# Mutating a minibinder against PqqD

The target was coenzyme PQQ synthesis protein D (PqqD) from Pseudomonadota.

Target sequence: MNAEAPRTRTMVVPASKPGLPTHIKLRHDAGRGRWHVLAPERVFEPDPIAVEILKRCDGATSVEEIATALAKEYNAPLQEILADTISMLQELSDKGVVKA

Starting binder sequence: SIEEEVEEYVKWIEGAVDYLEKKDLSPERKAELGKGFMVNVFFDPEDIENFPEIQEFAKKVDKALEEEKTLKKVMEKVKEPFIEVMRKFLEAQ

Structure prediction before any mutation:
């Protein structure tokens, strides 16, 4: 069943400082080398790029700062990384996984 | 540290309780989800089978789910047992 879009969509912008709601947790299973997102109704395994973004969602780091760190880490153009980071965070925000 | 990790798990469980109490779900569904995020998220079937302390904790959760009307009251009963079992489990890893 598709969820209805919220009436007022929170837009993710470079100045946003995303965090995780208290009912969402990123957990590393060191024994298996896997990452999971814990939610009350389900657990899922985010892809590697989502993990890197979610690790930095501390409520105090801007999207621009996240993208800058990732662009440096991956030796990639900042503009491309910023656009991809915004897009992914917008999807996660729409799903309730992050709070922008 | 292990203490910080256990504290973060407790915080997450409390957030999950708050979230689910607001949902329009049957008592049976809430109990099923409660068992899931208080026990099964943290402990594989092998962990449960091989660690008597985890088995005892799971029984306490089951009993609390039978006895209490809300997940918040369940969590109040099982919070300290959770802290104890999770500390031992993480120390054994």
């Amino acid at each position: 069943m598709n969820a209805e879009a919220p009436r007022t969509r929170t837009m993710v912008v470079p100045a946003s400082k995303p965090g995780l709601p208290t009912h969402i947790k990123l957990r590393h299973d060191a024994g298996r080398g896997r990452w999971h997102v814990l939610a009350p109704e389900r657990v899922f395994e985010p892809d590697p790029i989502a993990v890197e973004i979610l690790k930095r969602c501390d409520g105090a780091t801007s999207v621009e700062e996240i993208a800058t760190a990732l662009a440096k880490e991956y030796n990639a153009p900042l503009q491309e990384i910023l656009a991809d980071t915004i897009s992914m965070l917008q999807e996660l925000s729409d799903k309730g996984v992050v709070k922008a | 540290s292990i203490e910080e990790e256990v504290e973060e798990y407790v915080k997450w469980i409390e957030g999950a309780v708050d979230y689910l109490e607001k949902k329009d779900l049957s008592p049976e569904r809430k109990a099923e989800l409660g068992k899931g995020f208080m026990v099964n998220v943290f402990f594989d079937p092998e962990d449960i089978e091989n660690f008597p302390e985890i088995q005892e904790f799971a029984k306490k959760v089951d009993k609390a789910l039978e006895e209490e009307k809300t997940l918040k009251k369940v969590m109040e009963k099982v919070k300290e047992p959770f802290i104890e079992v999770m500390r031992k489990f993480l120390e054994a890893q």

Every structure and binding effect described here was predicted by computation, not measured.

## 1. Glu8→Lys + Leu33→Tyr

Per the model, Glu8→Lys + Leu33→Tyr probably impaired recognition severely relative to the starting design, the initial template. Binder Glu8, in helix 1, had formed a salt bridge with target Lys25, and Leu33, in helix 2, had rested against target Glu41. The candidate could not be placed reliably. Repulsion between lysines was a plausible cause, although the bulkier tyrosine may have contributed.

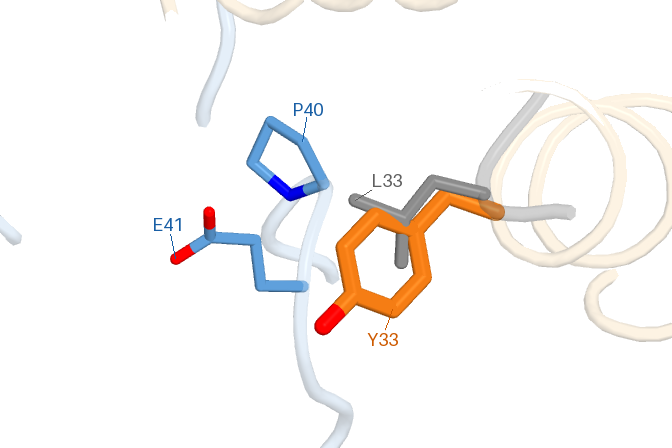
Leu33→Tyr near target Pro40 and Glu41, with the old side chain gray, the new one orange and target residues blue. These views use one predicted model apiece and draw its polar contacts as dashes; the text counts only contacts that most of the models share.

## 2. Tyr9→Glu + Ala16→Met

The Tyr9→Glu + Ala16→Met candidate looked, in prediction, like a far worse binder than the template. In helix 1, Tyr9 had lain against target Lys25 and Arg27, hydrogen bonding to the latter, while Ala16 had met target Pro40. No dependable complex emerged. Methionine may have crowded the proline, but its effect could not be separated from the glutamate's.

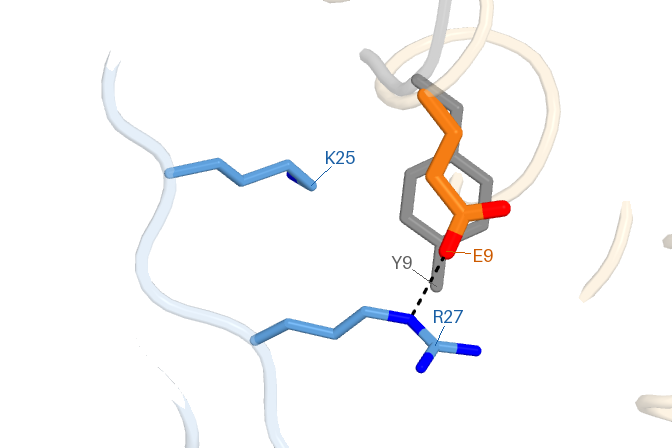
Tyr9→Glu beside target Lys25 and Arg27.

## 3. Tyr19→Phe + Leu33→Glu

With Tyr19→Phe + Leu33→Glu, the predicted grip on the target loosened greatly. Tyr19, in helix 1, had covered target His23 and Pro40. The mutations removed its hydroxyl and replaced the hydrophobic side chain beside target Glu41 with an acid. Either could have mattered, as the candidate's position was too uncertain to interpret.

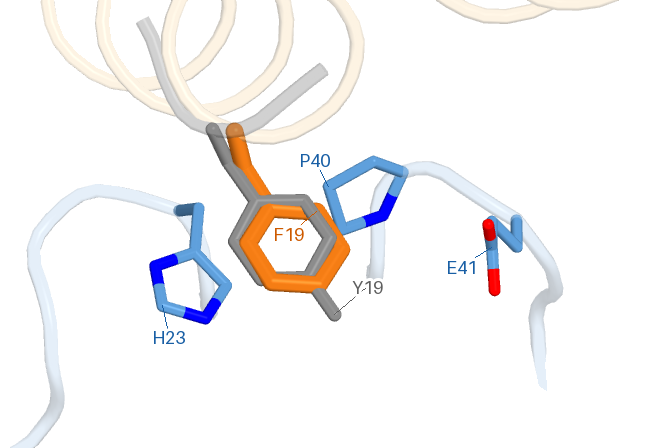
Tyr19→Phe laid onto the template's pose, with target His23, Pro40 and Glu41.

## 4. Tyr19→Thr + Asp44→Trp

Tyr19→Thr + Asp44→Trp was computed to be a strongly affinity-reducing change. It removed both the ring lying on target His23 and Pro40 and a binder loop carboxylate that had paired with target Arg32. No credible binding arrangement remained. Threonine was perhaps too short to replace the ring, though neither mutation was tested alone.

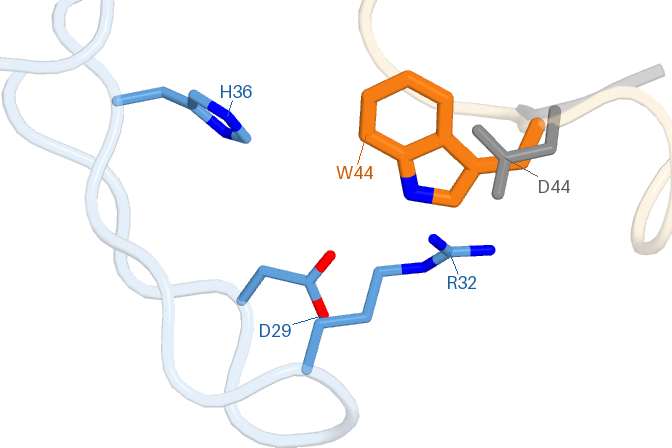
Asp44→Trp laid onto the template's pose, with target Asp29, Arg32 and His36.

## 5. Leu25→Phe + Leu33→Lys

After Leu25→Phe + Leu33→Lys, the binder was expected to show a large loss in affinity relative to the template. Binder Leu25, in a loop, had only grazed target Glu41, against which Leu33 sat. Lysine might have paired with that glutamate, yet no trustworthy complex formed. Tyrosine, glutamate and lysine at position 33 had all appeared in poor candidates, hinting that an aliphatic side chain suited it.

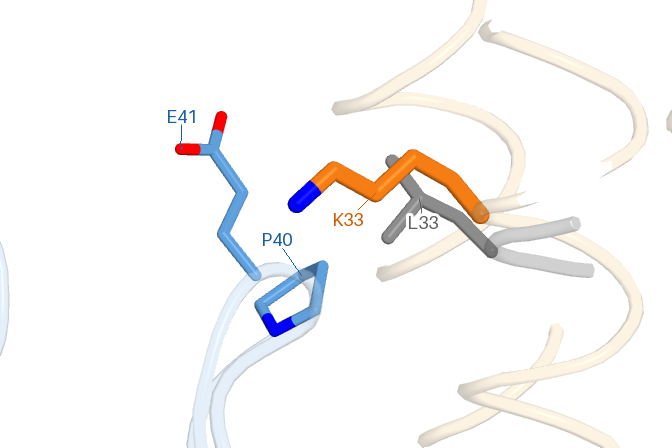
Leu33→Lys next to target Pro40 and Glu41.

## 6. Tyr9→Phe + Leu20→Pro

The Tyr9→Phe + Leu20→Pro candidate, modelled with the target, was seemingly a much weaker binder, with no well-defined placement. Phenylalanine lacked the hydroxyl for bonding to target Arg27, and proline replaced a leucine that had touched target Pro40. Because proline cannot donate a backbone hydrogen bond, it may also have distorted helix 1.

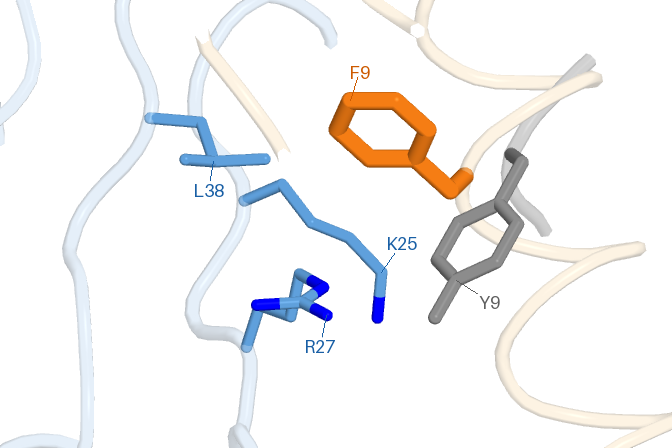
Tyr9→Phe with target Lys25, Arg27 and Leu38.

## 7. Phe42→Leu + Asp44→Ser

According to the model, Phe42→Leu + Asp44→Ser probably enhanced recognition of the target. In helix 2, Phe42 had hardly reached target Arg27, whereas Leu42 made a backbone hydrogen bond to it. Ser44 gave up the salt bridge with target Arg32 for a glancing contact. Elsewhere, binder Phe37 settled onto target Pro40, and binder Trp12 lost its contact with target Ala39. The smaller side chains may have let helix 2 seat better. This candidate became the template.

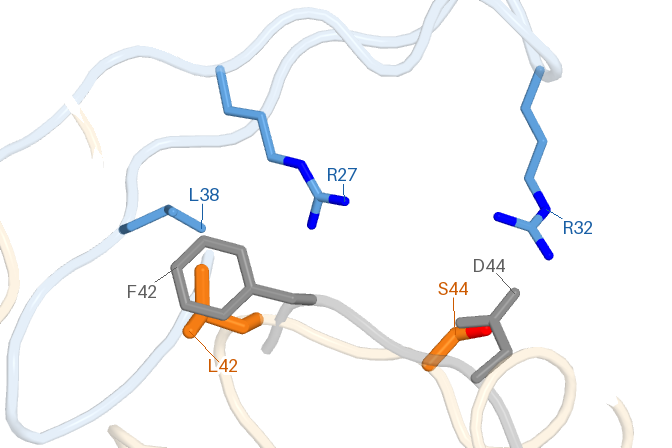
Phe42→Leu + Asp44→Ser with target Arg27, Arg32 and Leu38.

## 8. Tyr9→Gln + Val41→Leu

The Tyr9→Gln + Val41→Leu candidate looked like a worse binder than the template when modelled. Gln9 only brushed target Lys25, losing the tyrosine's hold on it and on target Arg27. In helix 2, Leu41 exchanged valine's packing against target Leu38 and Arg42 for contact with target Val43 and a backbone hydrogen bond to Arg27. Binder Leu42 lost its own bond to that arginine, while Tyr19 gained one to target Glu41. The gains apparently did not cover the losses.

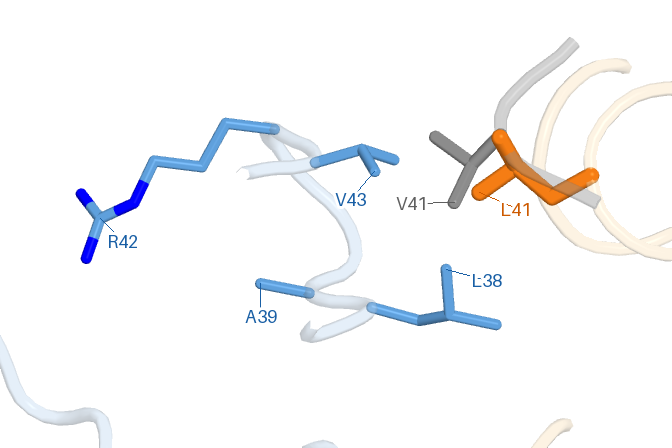
Val41→Leu among target Leu38, Ala39, Arg42 and Val43.

## 9. Val41→His + Asp47→Trp

With Val41→His + Asp47→Trp, the computed grip on the target tightened. Where valine had nestled against target Leu38 and Arg42, His41 made only faint contact with these and with target Arg27, Glu41 and Val43. In helix 3, Asp47 had skimmed target Arg32, and Trp47 found no lasting partner. The contacts did not explain the improvement. Both mutations were carried into the template.

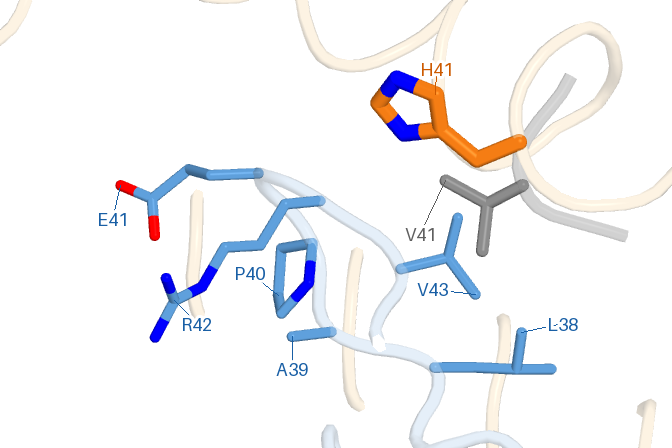
Val41→His beside the target stretch from Leu38 to Val43.

## 10. Gly15→Thr + His41→Ile

Gly15→Thr + His41→Ile was predicted to reduce affinity sharply. Thr15, in helix 1, pressed against target Thr22 and His23, which glycine had scarcely touched, and Ile41 restored valine-like packing against target Leu38 and Arg42. The added contact did not account for the loss. Position 15 may have had little room for a side chain, or histidine may have suited position 41 better.

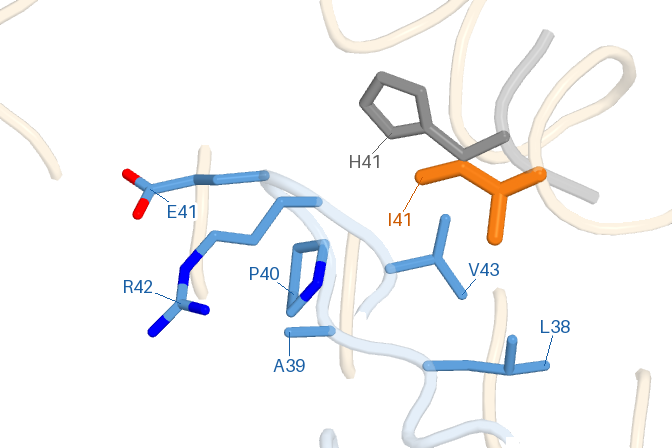
His41→Ile beside the target stretch from Leu38 to Val43.

## 11. Tyr9→Gln + Tyr19→His

After Tyr9→Gln + Tyr19→His, predicted affinity fell far below the template's, and the binder had no reliable position on the target. Tyr9 had leaned on target Lys25 and Arg27, and Tyr19 on target His23 and Pro40. Smaller, more polar replacements probably weakened packing at separate points along helix 1.

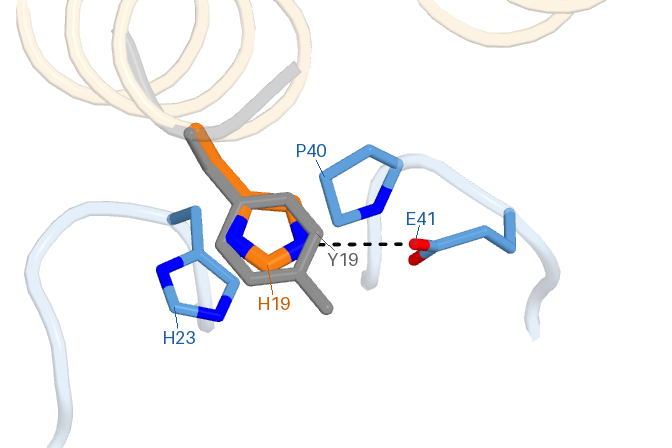
Tyr19→His with target His23, Pro40 and Glu41.

## 12. Tyr9→Asp + Trp47→Asp

Modelled in complex with the target, the Tyr9→Asp + Trp47→Asp candidate was seemingly a stronger binder. Asp9 traded aromatic packing for a salt bridge with target Arg27, and the restored Asp47 paired with target Arg32, which tryptophan had not engaged. Binder Trp12 regained target Ala39, while His41 hydrogen bonded to that alanine's backbone and lay against target Glu41. Binder Leu42 lost its backbone bond to Arg27. Matching acids to arginines plausibly drove the gain, and this candidate became the template.

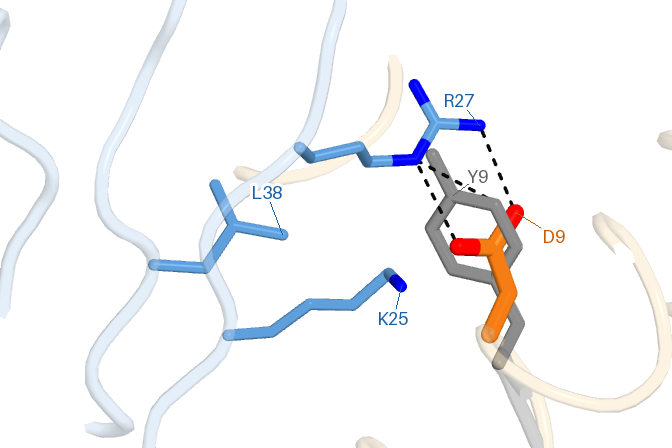
Tyr9→Asp with target Lys25, Arg27 and Leu38.

## 13. Trp12→Ile + Gln93→Thr

Per the model, Trp12→Ile + Gln93→Thr probably impaired recognition greatly. Trp12, in helix 1, had spanned target His23, Ile24, Lys25, Leu38 and Ala39 and hydrogen bonded to the His23 backbone. Isoleucine reached only Lys25. At the binder's C terminus, Thr93 lost a marginal contact with target Gly31.

Binder His41, Leu42 and Ser44 also lost interactions. New salt bridges from binder Asp9 and Lys23 to target Lys25 and Glu41, respectively, did not compensate. Losing the broad indole ring was the likelier cause.

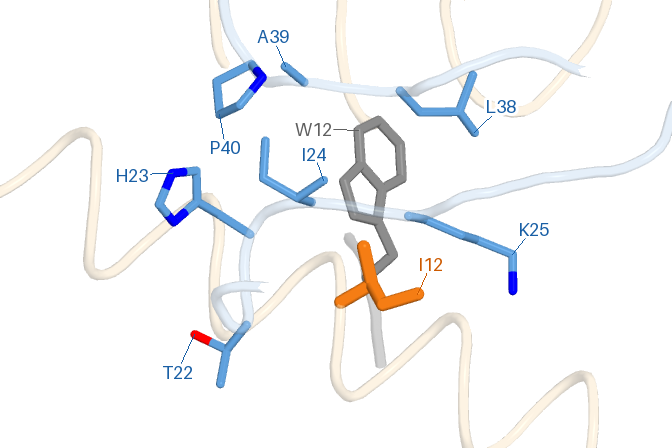
Trp12→Ile with target Thr22 to Lys25 and Leu38 to Pro40.

## 14. Asp9→Ser + Phe37→Tyr

The Asp9→Ser + Phe37→Tyr candidate looked, by computation, like a far worse binder than the template, and its placement was unresolved. Serine removed the charge that had paired with target Arg27. Tyrosine added a hydroxyl to the helix 2 ring resting on target Pro40, which could have been costly if buried without a partner.

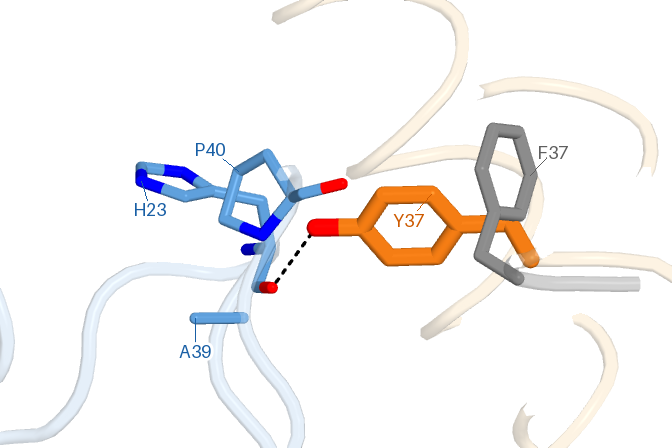
Phe37→Tyr near target His23, Ala39 and Pro40.

## 15. Leu42→Ser + Leu90→Phe

With Leu42→Ser + Leu90→Phe, the modelled grip loosened markedly. Ser42 offered a backbone hydrogen bond to target Arg27 in place of leucine's packing. In helix 5, Leu90 had lightly touched the same arginine, while Phe90 made no consistent contact. Binder Asp9 gained a salt bridge to target Lys25, but Trp12 slipped from target Ala39. Nonpolar support around the arginine may have been worth more than the new polar contacts.

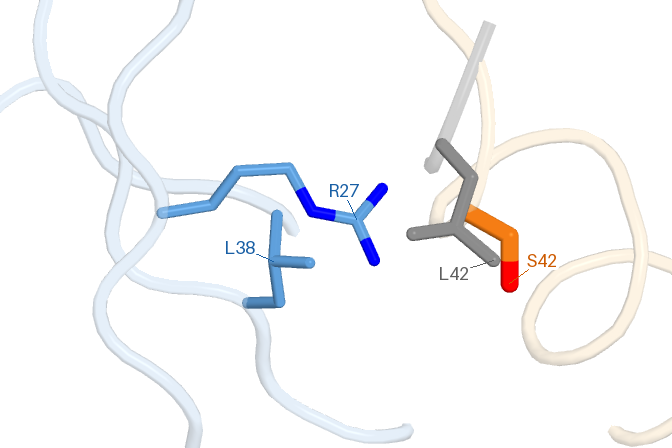
Leu42→Ser beside target Arg27 and Leu38.

## 16. Trp12→Phe + Met86→Leu

Trp12→Phe + Met86→Leu was computed to be an affinity-reducing change. Phe12 covered the same target residues as tryptophan but could not hydrogen bond to the backbone of target His23. Position 86, in helix 5, stayed at the fringe of target Arg27, and binder His41 lost its packing against target Glu41. The decline was milder than with isoleucine at position 12, suggesting that an aromatic ring preserved part of tryptophan's role.

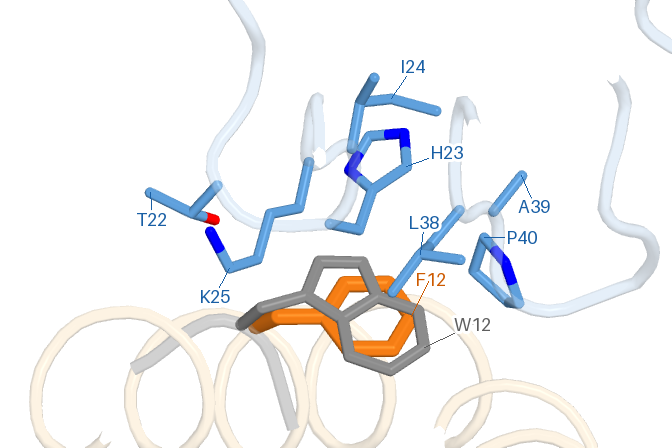
Trp12→Phe with target Thr22 to Lys25 and Leu38 to Pro40.

## 17. Gly15→Gln + Leu90→Tyr

After Gly15→Gln + Leu90→Tyr, the binder was expected to show a steep loss in affinity. Both positions had made only slight contact. Gln15 now lay against target Thr22 and hydrogen bonded to it, while Tyr90 and the binder's Leu42 backbone bonded to target Arg27. Binder His41 came away from target Glu41. The mostly richer contacts left the result unexplained, although it again accompanied a side chain at position 15.

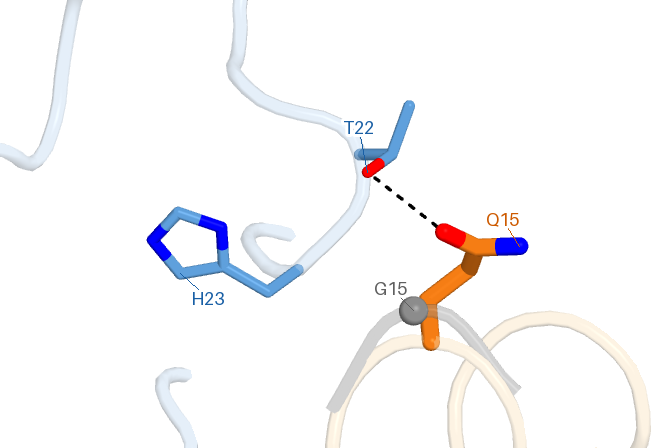
Gly15→Gln next to target Thr22 and His23.

## 18. Trp12→Phe + Leu42→Phe

The Trp12→Phe + Leu42→Phe candidate was seemingly a much weaker binder when modelled, and no convincing complex was found. It lacked the indole that bonded to target His23 and the leucine that supported target Arg27. Since Phe12 had kept a defined interface in candidate 16, the return of Phe42 probably added to the damage.

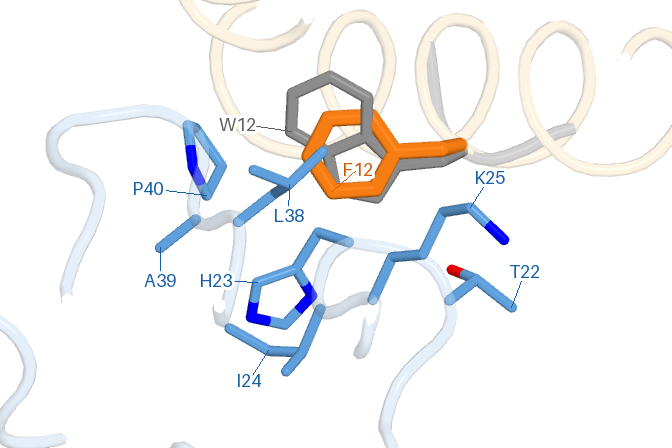
Trp12→Phe laid onto the template's pose, with target Thr22 to Lys25 and Leu38 to Pro40.

## 19. Asp9→Ser + Asp47→Gln

In the model, Asp9→Ser + Asp47→Gln probably impaired recognition severely. The salt bridges to target Arg27 and Arg32 disappeared, leaving Ser9 grazing target Lys25 and Gln47 hydrogen bonded to target Asp29. Binder Glu5 paired with Lys25, and Leu42 recovered its backbone bond to Arg27, without making up the difference. Charge, beyond mere polarity, appeared to matter at one or both positions.

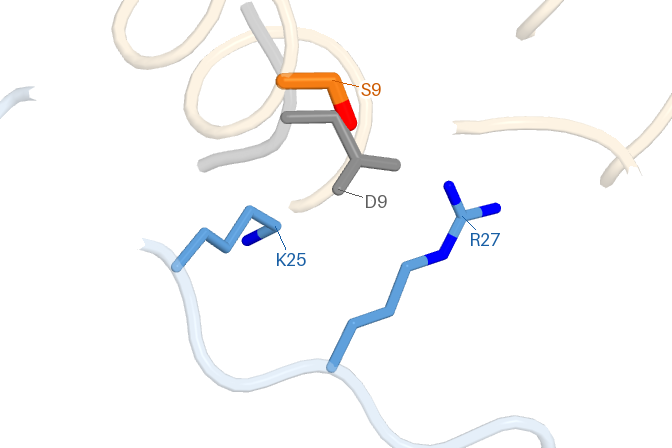
Asp9→Ser beside target Lys25 and Arg27.

## The best design and what the target favored

Candidate 12 was the best design, predicted to bind far better than the start. It carried Tyr9→Asp + Val41→His + Phe42→Leu + Asp44→Ser, with position 47 back at its original aspartate.

Final binder sequence: SIEEEVEEDVKWIEGAVDYLEKKDLSPERKAELGKGFMVNHLFSPEDIENFPEIQEFAKKVDKALEEEKTLKKVMEKVKEPFIEVMRKFLEAQ

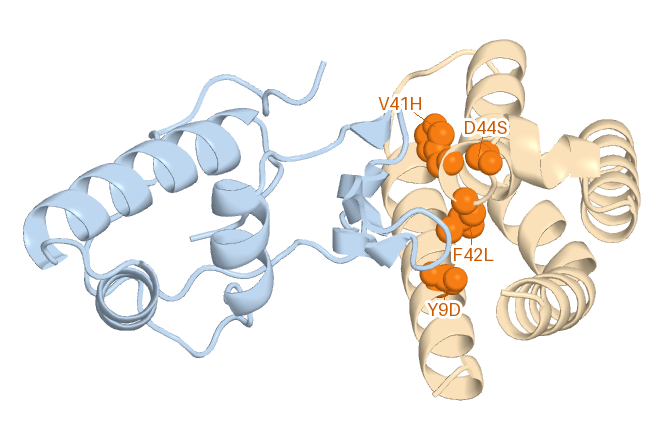
The whole final complex, with the target pale blue, the binder pale orange and side chains that differ from the start as orange spheres.

The predictions favored a hydrophobic center bordered by acids. In the confidently modelled final interface, binder Trp12 supplied both a broad aromatic surface and a hydrogen bond to the backbone of target His23. Binder Ala16, Tyr19, Leu20 and Phe37 gathered around target Pro40, with Leu33 against target Glu41. Histidine was preferred at binder position 41, where it bonded to the backbone of target Ala39 and lay along target Pro40 to Val43. Leucine suited position 42, against target Arg27.

The target's basic residues were best met by carboxylates: binder Glu8 for Lys25, Asp9 for Arg27, and Glu46 and Asp47 for Arg32, which also hydrogen bonded to binder Ser44. An acid at position 9 was no guarantee, since glutamate there fared poorly alongside Met16.

The predictions disfavored shrinking binder Trp12, replacing Tyr19 or Leu33, enlarging Gly15 or Ala16, putting proline in helix 1, and removing the negative charge at positions 8, 9 and 47. Because mutations always came in pairs, each of these preferences remained an inference. Extra contacts alone did not ensure better predicted binding.